Student: The target site is crowded with charged side chains, with a tyrosine and a few leucines among them. How does a binder cover the greasy parts without stranding the charges away from water?

Tutor: That is the problem posed by these helices and the adjoining loop of a putative Fis-like DNA-binding protein from Gammaproteobacteria. Every structure and effect we discuss is a computer prediction, unconfirmed by experiment.

Student: The target sequence is: MHEGKGPGPGQGPGRGGDGAVGGPIREAVTRALDDYFRELDGHDCNGLYRLVLNEVEVPLLESVMDYCSGNQTRAAQLLGLNRATLRKKLREHGIDYN

The starting binder, a nanobody, is: QVQLQESGGGLVQAGGSLRLSCAASGSISRIIRMGWYRQAPGKLRELVAAILNNGYATYADSVKGRFTISRDNAKNTVYLQMNSLKAEDTAVYYCNALTFEGGRLRFYWGQGTQVTVSS

Predicted structure:
């Protein structure tokens, strides 16, 4: 395990100024990024924005598609996306639903 | 545990080409990104190219247009095609896998393969 220059978290989930806590999604992203920067050990990086968005988008789309039993019209409505956009994202992530 | 095995490094003349391969084995279902870092003497490792599970690729500015990363999902192997090589591409190239397992992100590294570009 590389114990490099650890991340210096300025604010994490559950540290809101008015006592509000971040929800489970915010907390998960923050924890993942803390791990990422620790593993990076001070080396250079790029592409982090897209990495994080892809990791969140996959479970979001899979869960909603499962909930809708593969019905793209219902899933698009639930997600607040138009159907063409949903179909593009599903193809982009390789999510195959019969 | 993910194991990574690199191949394809070597000595090449400036302007030439090499193709690196990295085969992943072990707990590969947890891999969310594979890619290549490189480390020149006296420098930190820098991300050269990476490919996400959805096929999205990113590149360091210094290699855009010359290097191409690709993935063979059936073989769990990523490739780095390096064209128009320059002396500044000389480095040890490390395959890298980023996983998410047990609630944690983890890096896995290959042993590295030397690429030397002679002028």
């Amino acid at each position: 395990m590389h114990e490099g220059k650890g991340p210096g978290p300025g604010q994490g989930p559950g540290r809101g100024g008015d006592g509000a806590v971040g929800g489970p999604i915010r907390e998960a992203v923050t924890r993942a990024l803390d791990d990422y920067f620790r593993e990076l050990d001070g080396h250079d990086c790029n592409g982090l924005y897209r990495l994080v968005l892809n990791e969140v988008e996959v479970p979001l789309l899979e869960s909603v598609m499962d909930y809708c039993s593969g019905n793209q019209t219902r899933a698009a409505q639930l997600l607040g996306l138009n159907r063409a956009t949903l179909r593009k994202k599903l193809r982009e992530h390789g999510i195959d639903y019969n | 545990q993910v194991q990574l095995q690199e191949s394809g490094g070597g000595l090449v003349q400036a302007g030439g080409s090499l193709r690196l391969s990295c085969a992943a084995s072990g707990s590969i279902s947890r891999i969310i990104r594979m890619g290549w870092y490189r480390q020149a003497p006296g420098k930190l490792r820098e991300l050269v190219a990476a490919i996400l599970n959805n096929g999205y690729a990113t590149y360091a500015d210094s290699v855009k247009g010359r290097f191409t990363i690709s993935r063979d999902n059936a073989k769990n192997t990523v490739y780095l095609q390096m064209n128009s090589l320059k002396a500044e591409d000389t480095a040890v190239y490390y395959c890298n896998a980023l996983t998410f397992e047990g609630g944690r992100l983890r890096f896995y590294w290959g042993q590295g393969t030397q690429v030397t570009v002679s002028s």

Tutor: Numbering runs sequentially along each chain, rather than by an antibody scheme. The starting nanobody has no reliable predicted pose, and each trial mutates the best design so far.

Student: What does I32P, in CDR1, do?

Tutor: Predicted affinity increases. A pose emerges in which the proline rests against the target's E55. Proline restricts the backbone, so it may hold the loop in a suitable shape. This becomes the best design so far.

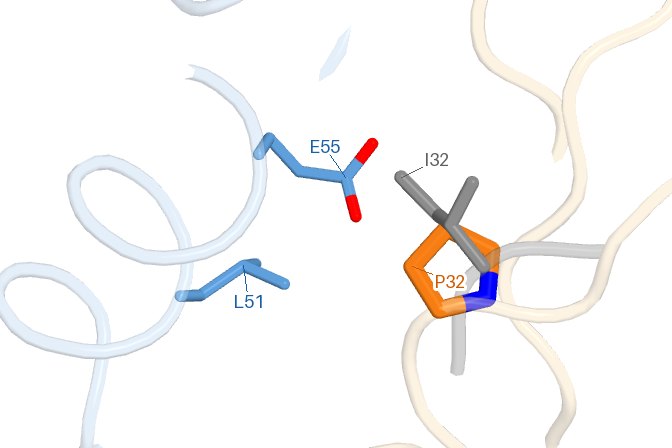
I32P near target L51 and E55, with the old side chain gray, the new one orange and target residues blue. The close-ups each come from a single predicted structure, whose polar contacts are dashed; a bond that most other predictions lack is treated as absent in the text.

Student: And R33Y, next door?

Tutor: Predicted affinity decreases sharply. Arginine lies against the target's L51, but with tyrosine there is no dependable pose. A broad, rigid ring may not fit where a flexible chain does.

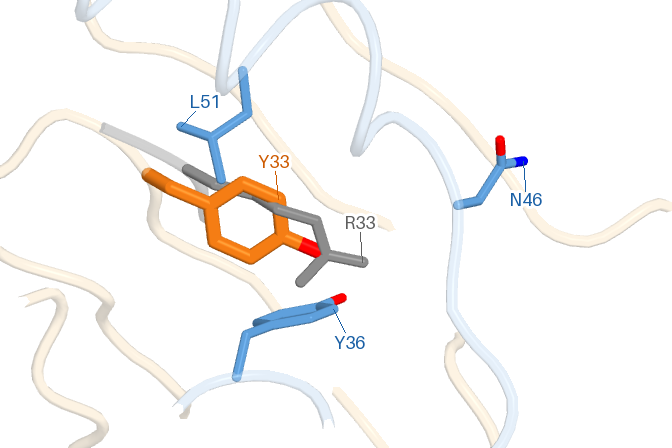
R33Y with target Y36, N46 and L51.

Student: What about L52F in CDR2?

Tutor: It is computed to be strongly unfavorable. Leucine packs against the target's R50 and L51, and phenylalanine leaves the placement uncertain. Both are hydrophobic, so size or shape is the likely difficulty.

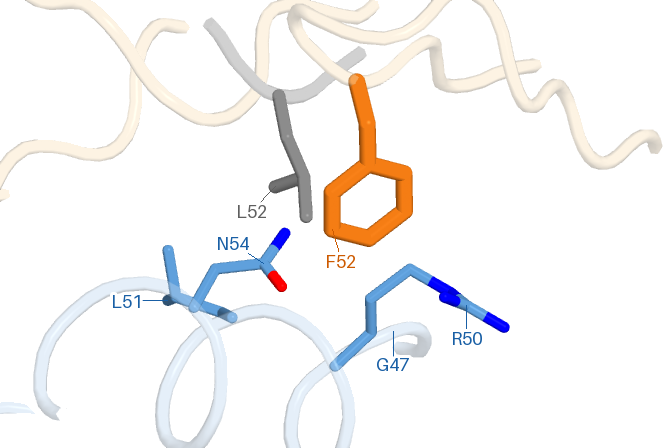
L52F with target G47, R50, L51 and N54.

Student: How does F107R fare in CDR3?

Tutor: There is a large decrease in predicted affinity. Phenylalanine covers the target's Y36, E39 and L40, and its backbone hydrogen-bonds to E39. Arginine gives no credible pose. Despite the nearby glutamate, this patch seems to prefer a nonpolar partner.

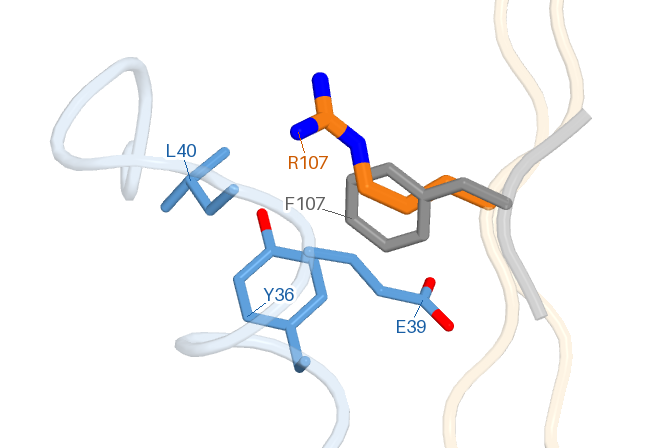
F107R with target Y36, E39 and L40.

Student: What happens with R33L?

Tutor: Predicted affinity decreases steeply, and the pose becomes unreliable. Leucine looks a natural partner for the target's L51, so the arginine probably offers more than a greasy surface, perhaps reach or a polar tip.

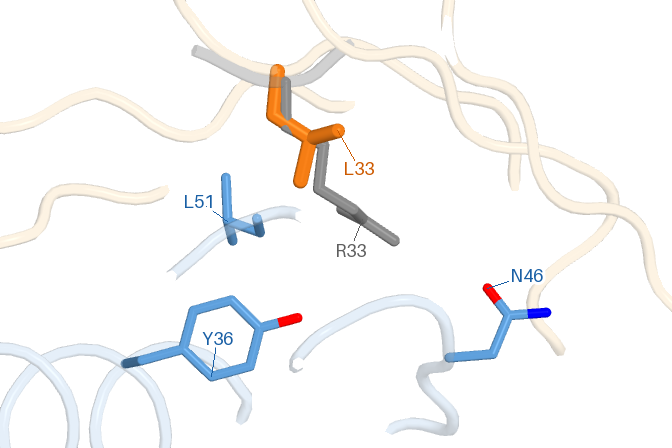
R33L laid onto the earlier design's pose, with target Y36, N46 and L51.

Student: And R33K?

Tutor: Predicted affinity is essentially unchanged. Lysine retains the packing on the target's L51 and hydrogen-bonds to its Y36 and the backbone of N46. A flexible chain with a polar end appears to suit this spot, but the best design so far keeps arginine.

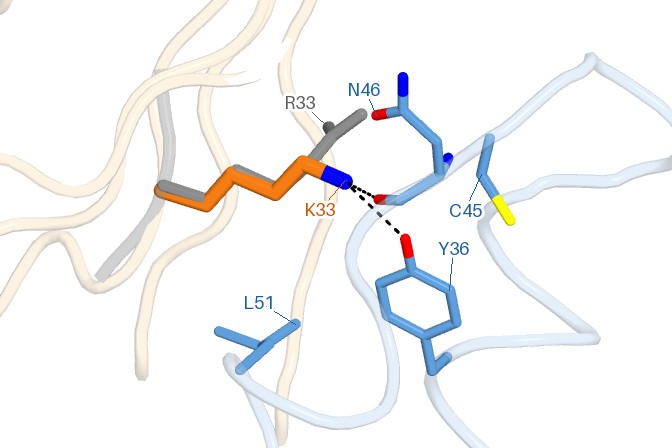
R33K with target Y36, C45, N46 and L51.

Student: What of P32K, R33K and F107H together?

Tutor: The set is computed to be highly unfavorable. With no firm pose, the old contacts with the target's E55, L51 and the patch around Y36 cannot be traced. R33K is tolerated alone, which casts suspicion on losing the proline or the phenylalanine.

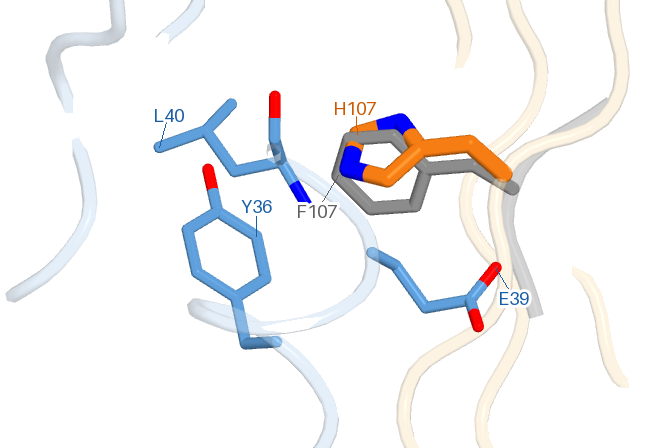
F107H laid onto the earlier design's pose, with target Y36, E39 and L40.

Student: How about L52F with Y59I and R106N?

Tutor: Predicted affinity again decreases greatly, and no pose is trustworthy. Binder Y59 and R106 only graze the target's N46 and E39, respectively. L52F alone has a similar effect, so we learn little about its companions.

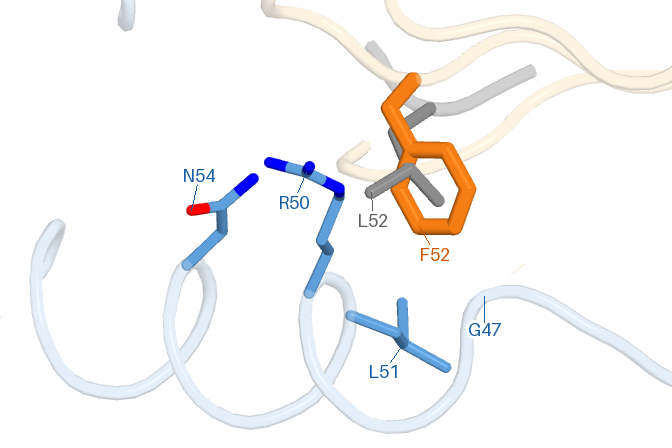
L52F with target G47, R50, L51 and N54.

Student: What do R30K, R33M and L52S do?

Tutor: They are computed to be very unfavorable, leaving the binder without a settled position. Arginine 30 forms a salt bridge with the target's E55, which lysine could in principle preserve. Methionine lacks a polar tip, and serine offers little to pack on target R50 and L51, but these effects cannot be separated.

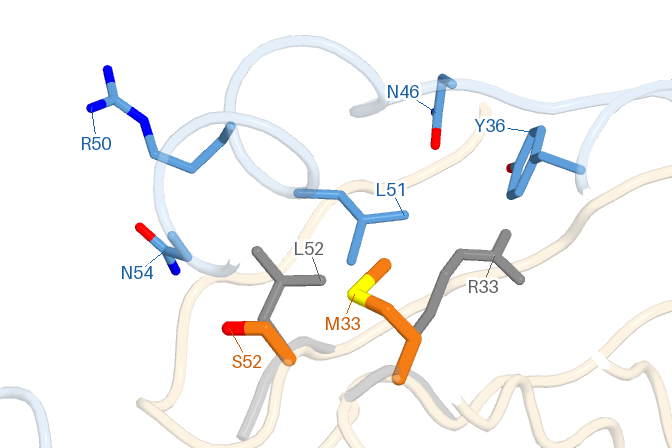
R33M and L52S laid onto the earlier design's pose, with target Y36, N46, R50, L51 and N54.

Student: And L52W, Y56Q and Y59N, all in CDR2?

Tutor: Predicted affinity decreases by a wide margin, with no convincing pose. Binder L52 and Y56 both lean on the target's R50, while Y59 brushes N46. Tryptophan may crowd the site and glutamine removes an aromatic surface, though neither is tested alone.

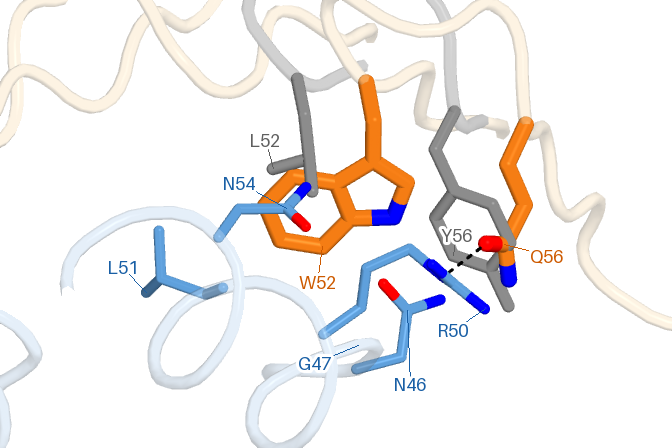
L52W and Y56Q with target N46, G47, R50, L51 and N54.

Student: What comes of L105W with F107I, in CDR3?

Tutor: The pair is computed to be favorable, and both are carried forward. Leucine 105 touches the target's A32, D35 and Y36. Tryptophan keeps A32 and Y36 and reaches L51, while giving up the packing and backbone hydrogen bond with D35. Isoleucine preserves the phenylalanine's contacts, and binder R106 gains a salt bridge to target E39. Wider hydrophobic coverage may help, but the credit belongs to the pair.

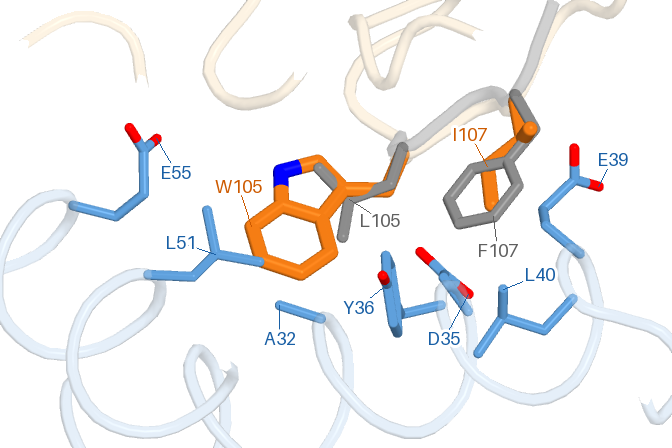
L105W and F107I with target A32, D35, Y36, E39, L40, L51 and E55.

Student: What about T99V, also in CDR3?

Tutor: Predicted affinity stays about level, so it is not adopted here. Neither side chain makes lasting contact with the target. Elsewhere, binder W105 picks up packing on target E55, and binder N54 loses a hydrogen bond to target E92.

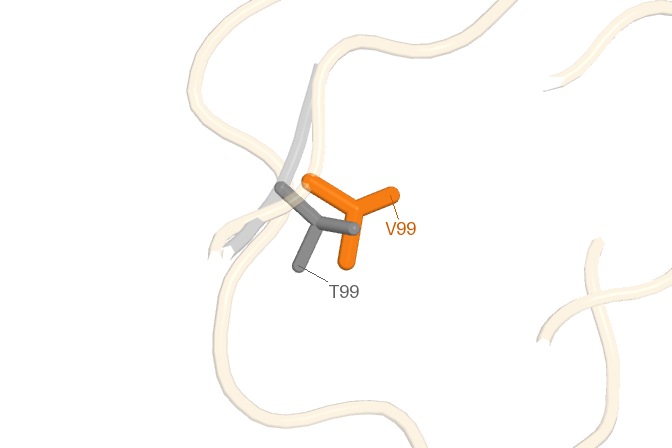
T99V, with no target residue close enough to be drawn.

Student: How do P32L, R104Y and I107M fare?

Tutor: A large decrease in predicted affinity follows. Leucine still touches the target's E55, and methionine keeps the isoleucine's contacts. Arginine 104, despite lying near the target's positive R31 and R38, forms a salt bridge with D35, which tyrosine hardly touches. Binder R33 also slips off target L51, though new backbone bonds form to the target's loop. Losing the salt bridge or proline's stiffness could be responsible.

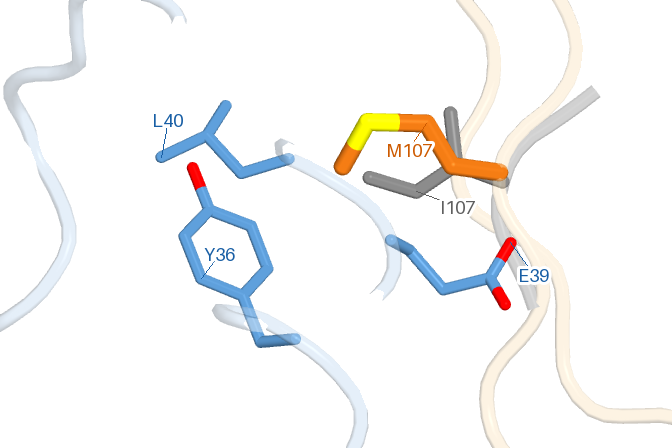
I107M with target Y36, E39 and L40.

Student: And I107V alone?

Tutor: It is computed to be roughly neutral, and isoleucine stays. The shorter valine no longer reaches the target's L40 but retains Y36, E39 and the backbone hydrogen bond. That suggests the L40 contact is dispensable.

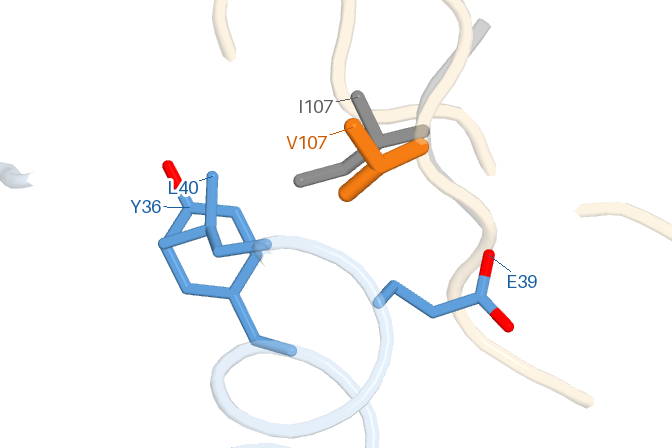
I107V with target Y36, E39 and L40.

Student: What does L98I do, near the start of CDR3?

Tutor: Predicted affinity decreases dramatically. Leucine spans the target's Y36 and L51, whereas isoleucine touches only Y36. Binder I107 also loses target Y36, and binder R33 and R45 lose contacts with the target's loop, though W105 gains hydrogen bonds. Branching closer to the backbone may upset the surrounding fit.

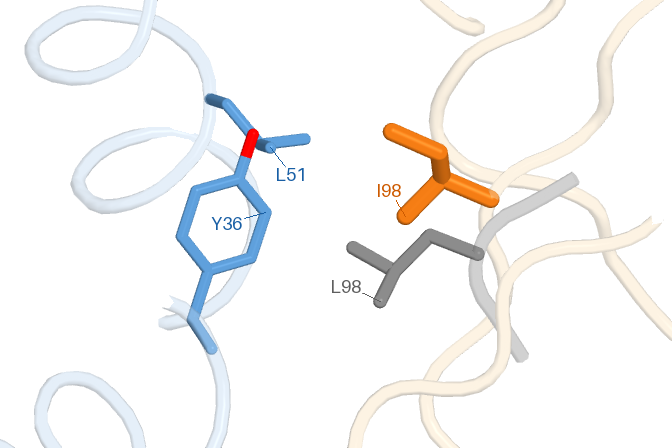
L98I with target Y36 and L51.

Student: And I107T?

Tutor: That is computed to be unfavorable. Threonine adds a hydrogen bond to the target's E39 but loses Y36 and L40, while binder R33 and L98 come off target L51. Since the similarly shaped valine is tolerated, the hydroxyl's polarity is the probable cause.

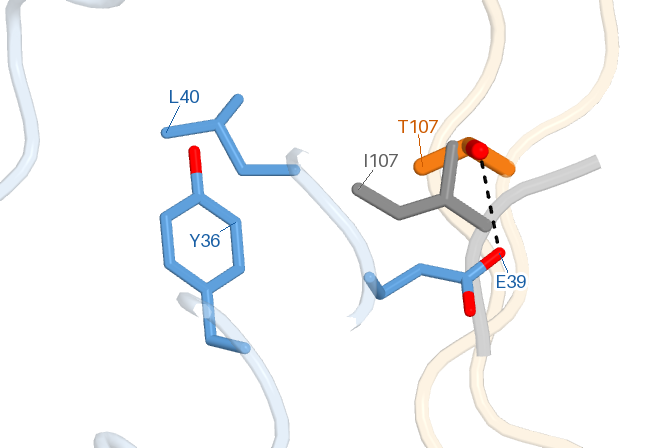
I107T with target Y36, E39 and L40.

Student: What happens when R33Q, T99V and F100T are combined?

Tutor: Predicted affinity increases, and all three join the best design so far. By this stage arginine 33 hydrogen-bonds to the target's Y36 and N46 and packs on L51. Glutamine keeps Y36 and L51 without the charge. Position 99 stays clear of the target, and threonine 100 drops phenylalanine's faint touch on target E55. Binder W105 regains its backbone bond to target D35, while binder N54 loses target E92. These contacts do not clearly explain the gain.

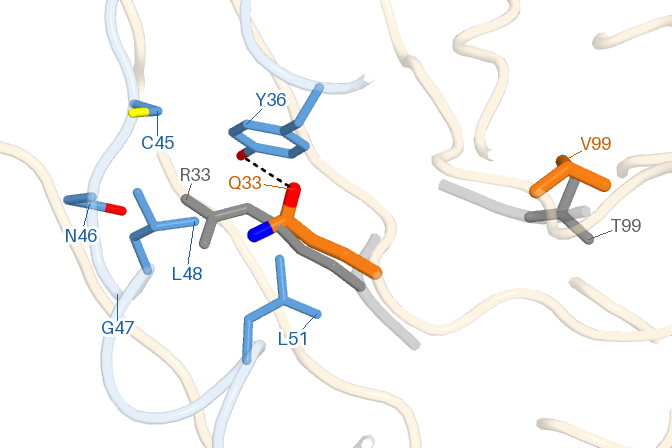
R33Q and T99V with target Y36, C45, N46, G47, L48 and L51.

Student: How about R30H, N54H and Y59H?

Tutor: Predicted affinity barely moves, so they are left out. At position 30, a hydrogen bond and packing replace the salt bridge with the target's E55. Histidine 54 keeps the hydrogen bond to the target's own N54 and adds packing, while position 59 loses its glancing contact with target N46. These positions seem accommodating, although opposing effects could cancel.

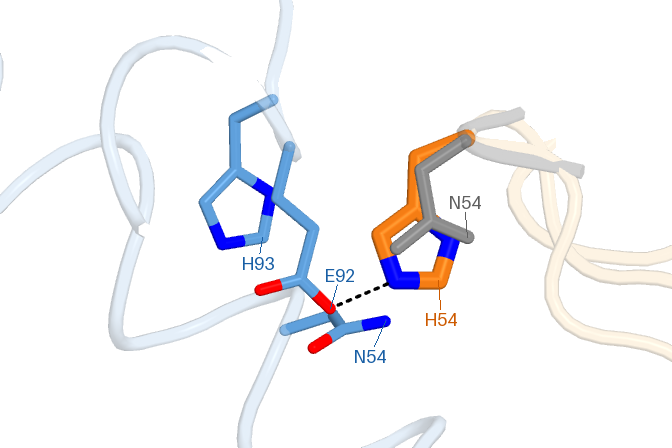
Binder N54H with target N54, E92 and H93.

Student: And L52D with R106N?

Tutor: Predicted affinity decreases. Aspartate forms a salt bridge with the target's R50 but gives up leucine's packing on R50 and L51. Position 106 only skims target E39 either way, and binder N54 switches its hydrogen bond from target N54 to H93. An exposed ion pair may not repay the lost packing, though R106N could contribute.

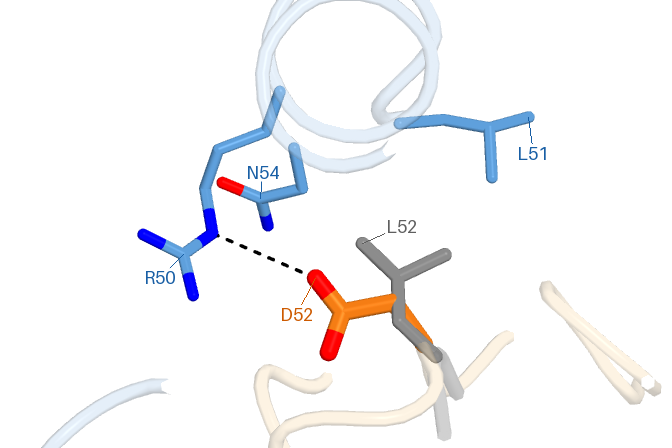
L52D with target R50, L51 and N54.

Student: Which design is best overall?

Tutor: The one carrying I32P, R33Q, T99V, F100T, L105W and F107I. Its predicted affinity is far above that of the start, although its modelled interface is only moderately certain.

Its sequence is: QVQLQESGGGLVQAGGSLRLSCAASGSISRIPQMGWYRQAPGKLRELVAAILNNGYATYADSVKGRFTISRDNAKNTVYLQMNSLKAEDTAVYYCNALVTEGGRWRIYWGQGTQVTVSS

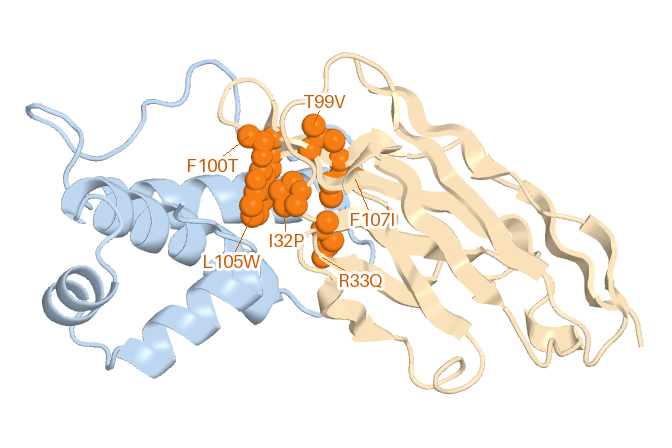
The final complex, with the target pale blue, the binder pale orange and the side chains that differ from the start as orange spheres.

Student: So what does this target want from a binder?

Tutor: The predictions favor a closely fitted nonpolar center over the target's Y36 and L51. On the binder, that means leucine at 52 and 98, tryptophan at 105, and a hydrophobic residue such as isoleucine or valine at 107, whose backbone bonds to target E39. They also favor proline at 32 and a flexible, polar-tipped side chain at 33: arginine, lysine or, in the final combination, glutamine.

Around that center, binder R104 pairs with target D35, binder R30 with target E55, and binder Y56 rests on target R50. Binder Y37, R45, L47, T58 and W109 meet the target's loop from H43 to N46, though none of these five is varied.

The predictions argue against aromatic bulk at 52, tyrosine or leucine at 33, isoleucine at 98, and arginine or threonine at 107. Where a mutation trades central packing for a hydrogen bond or salt bridge, they favor keeping the packing.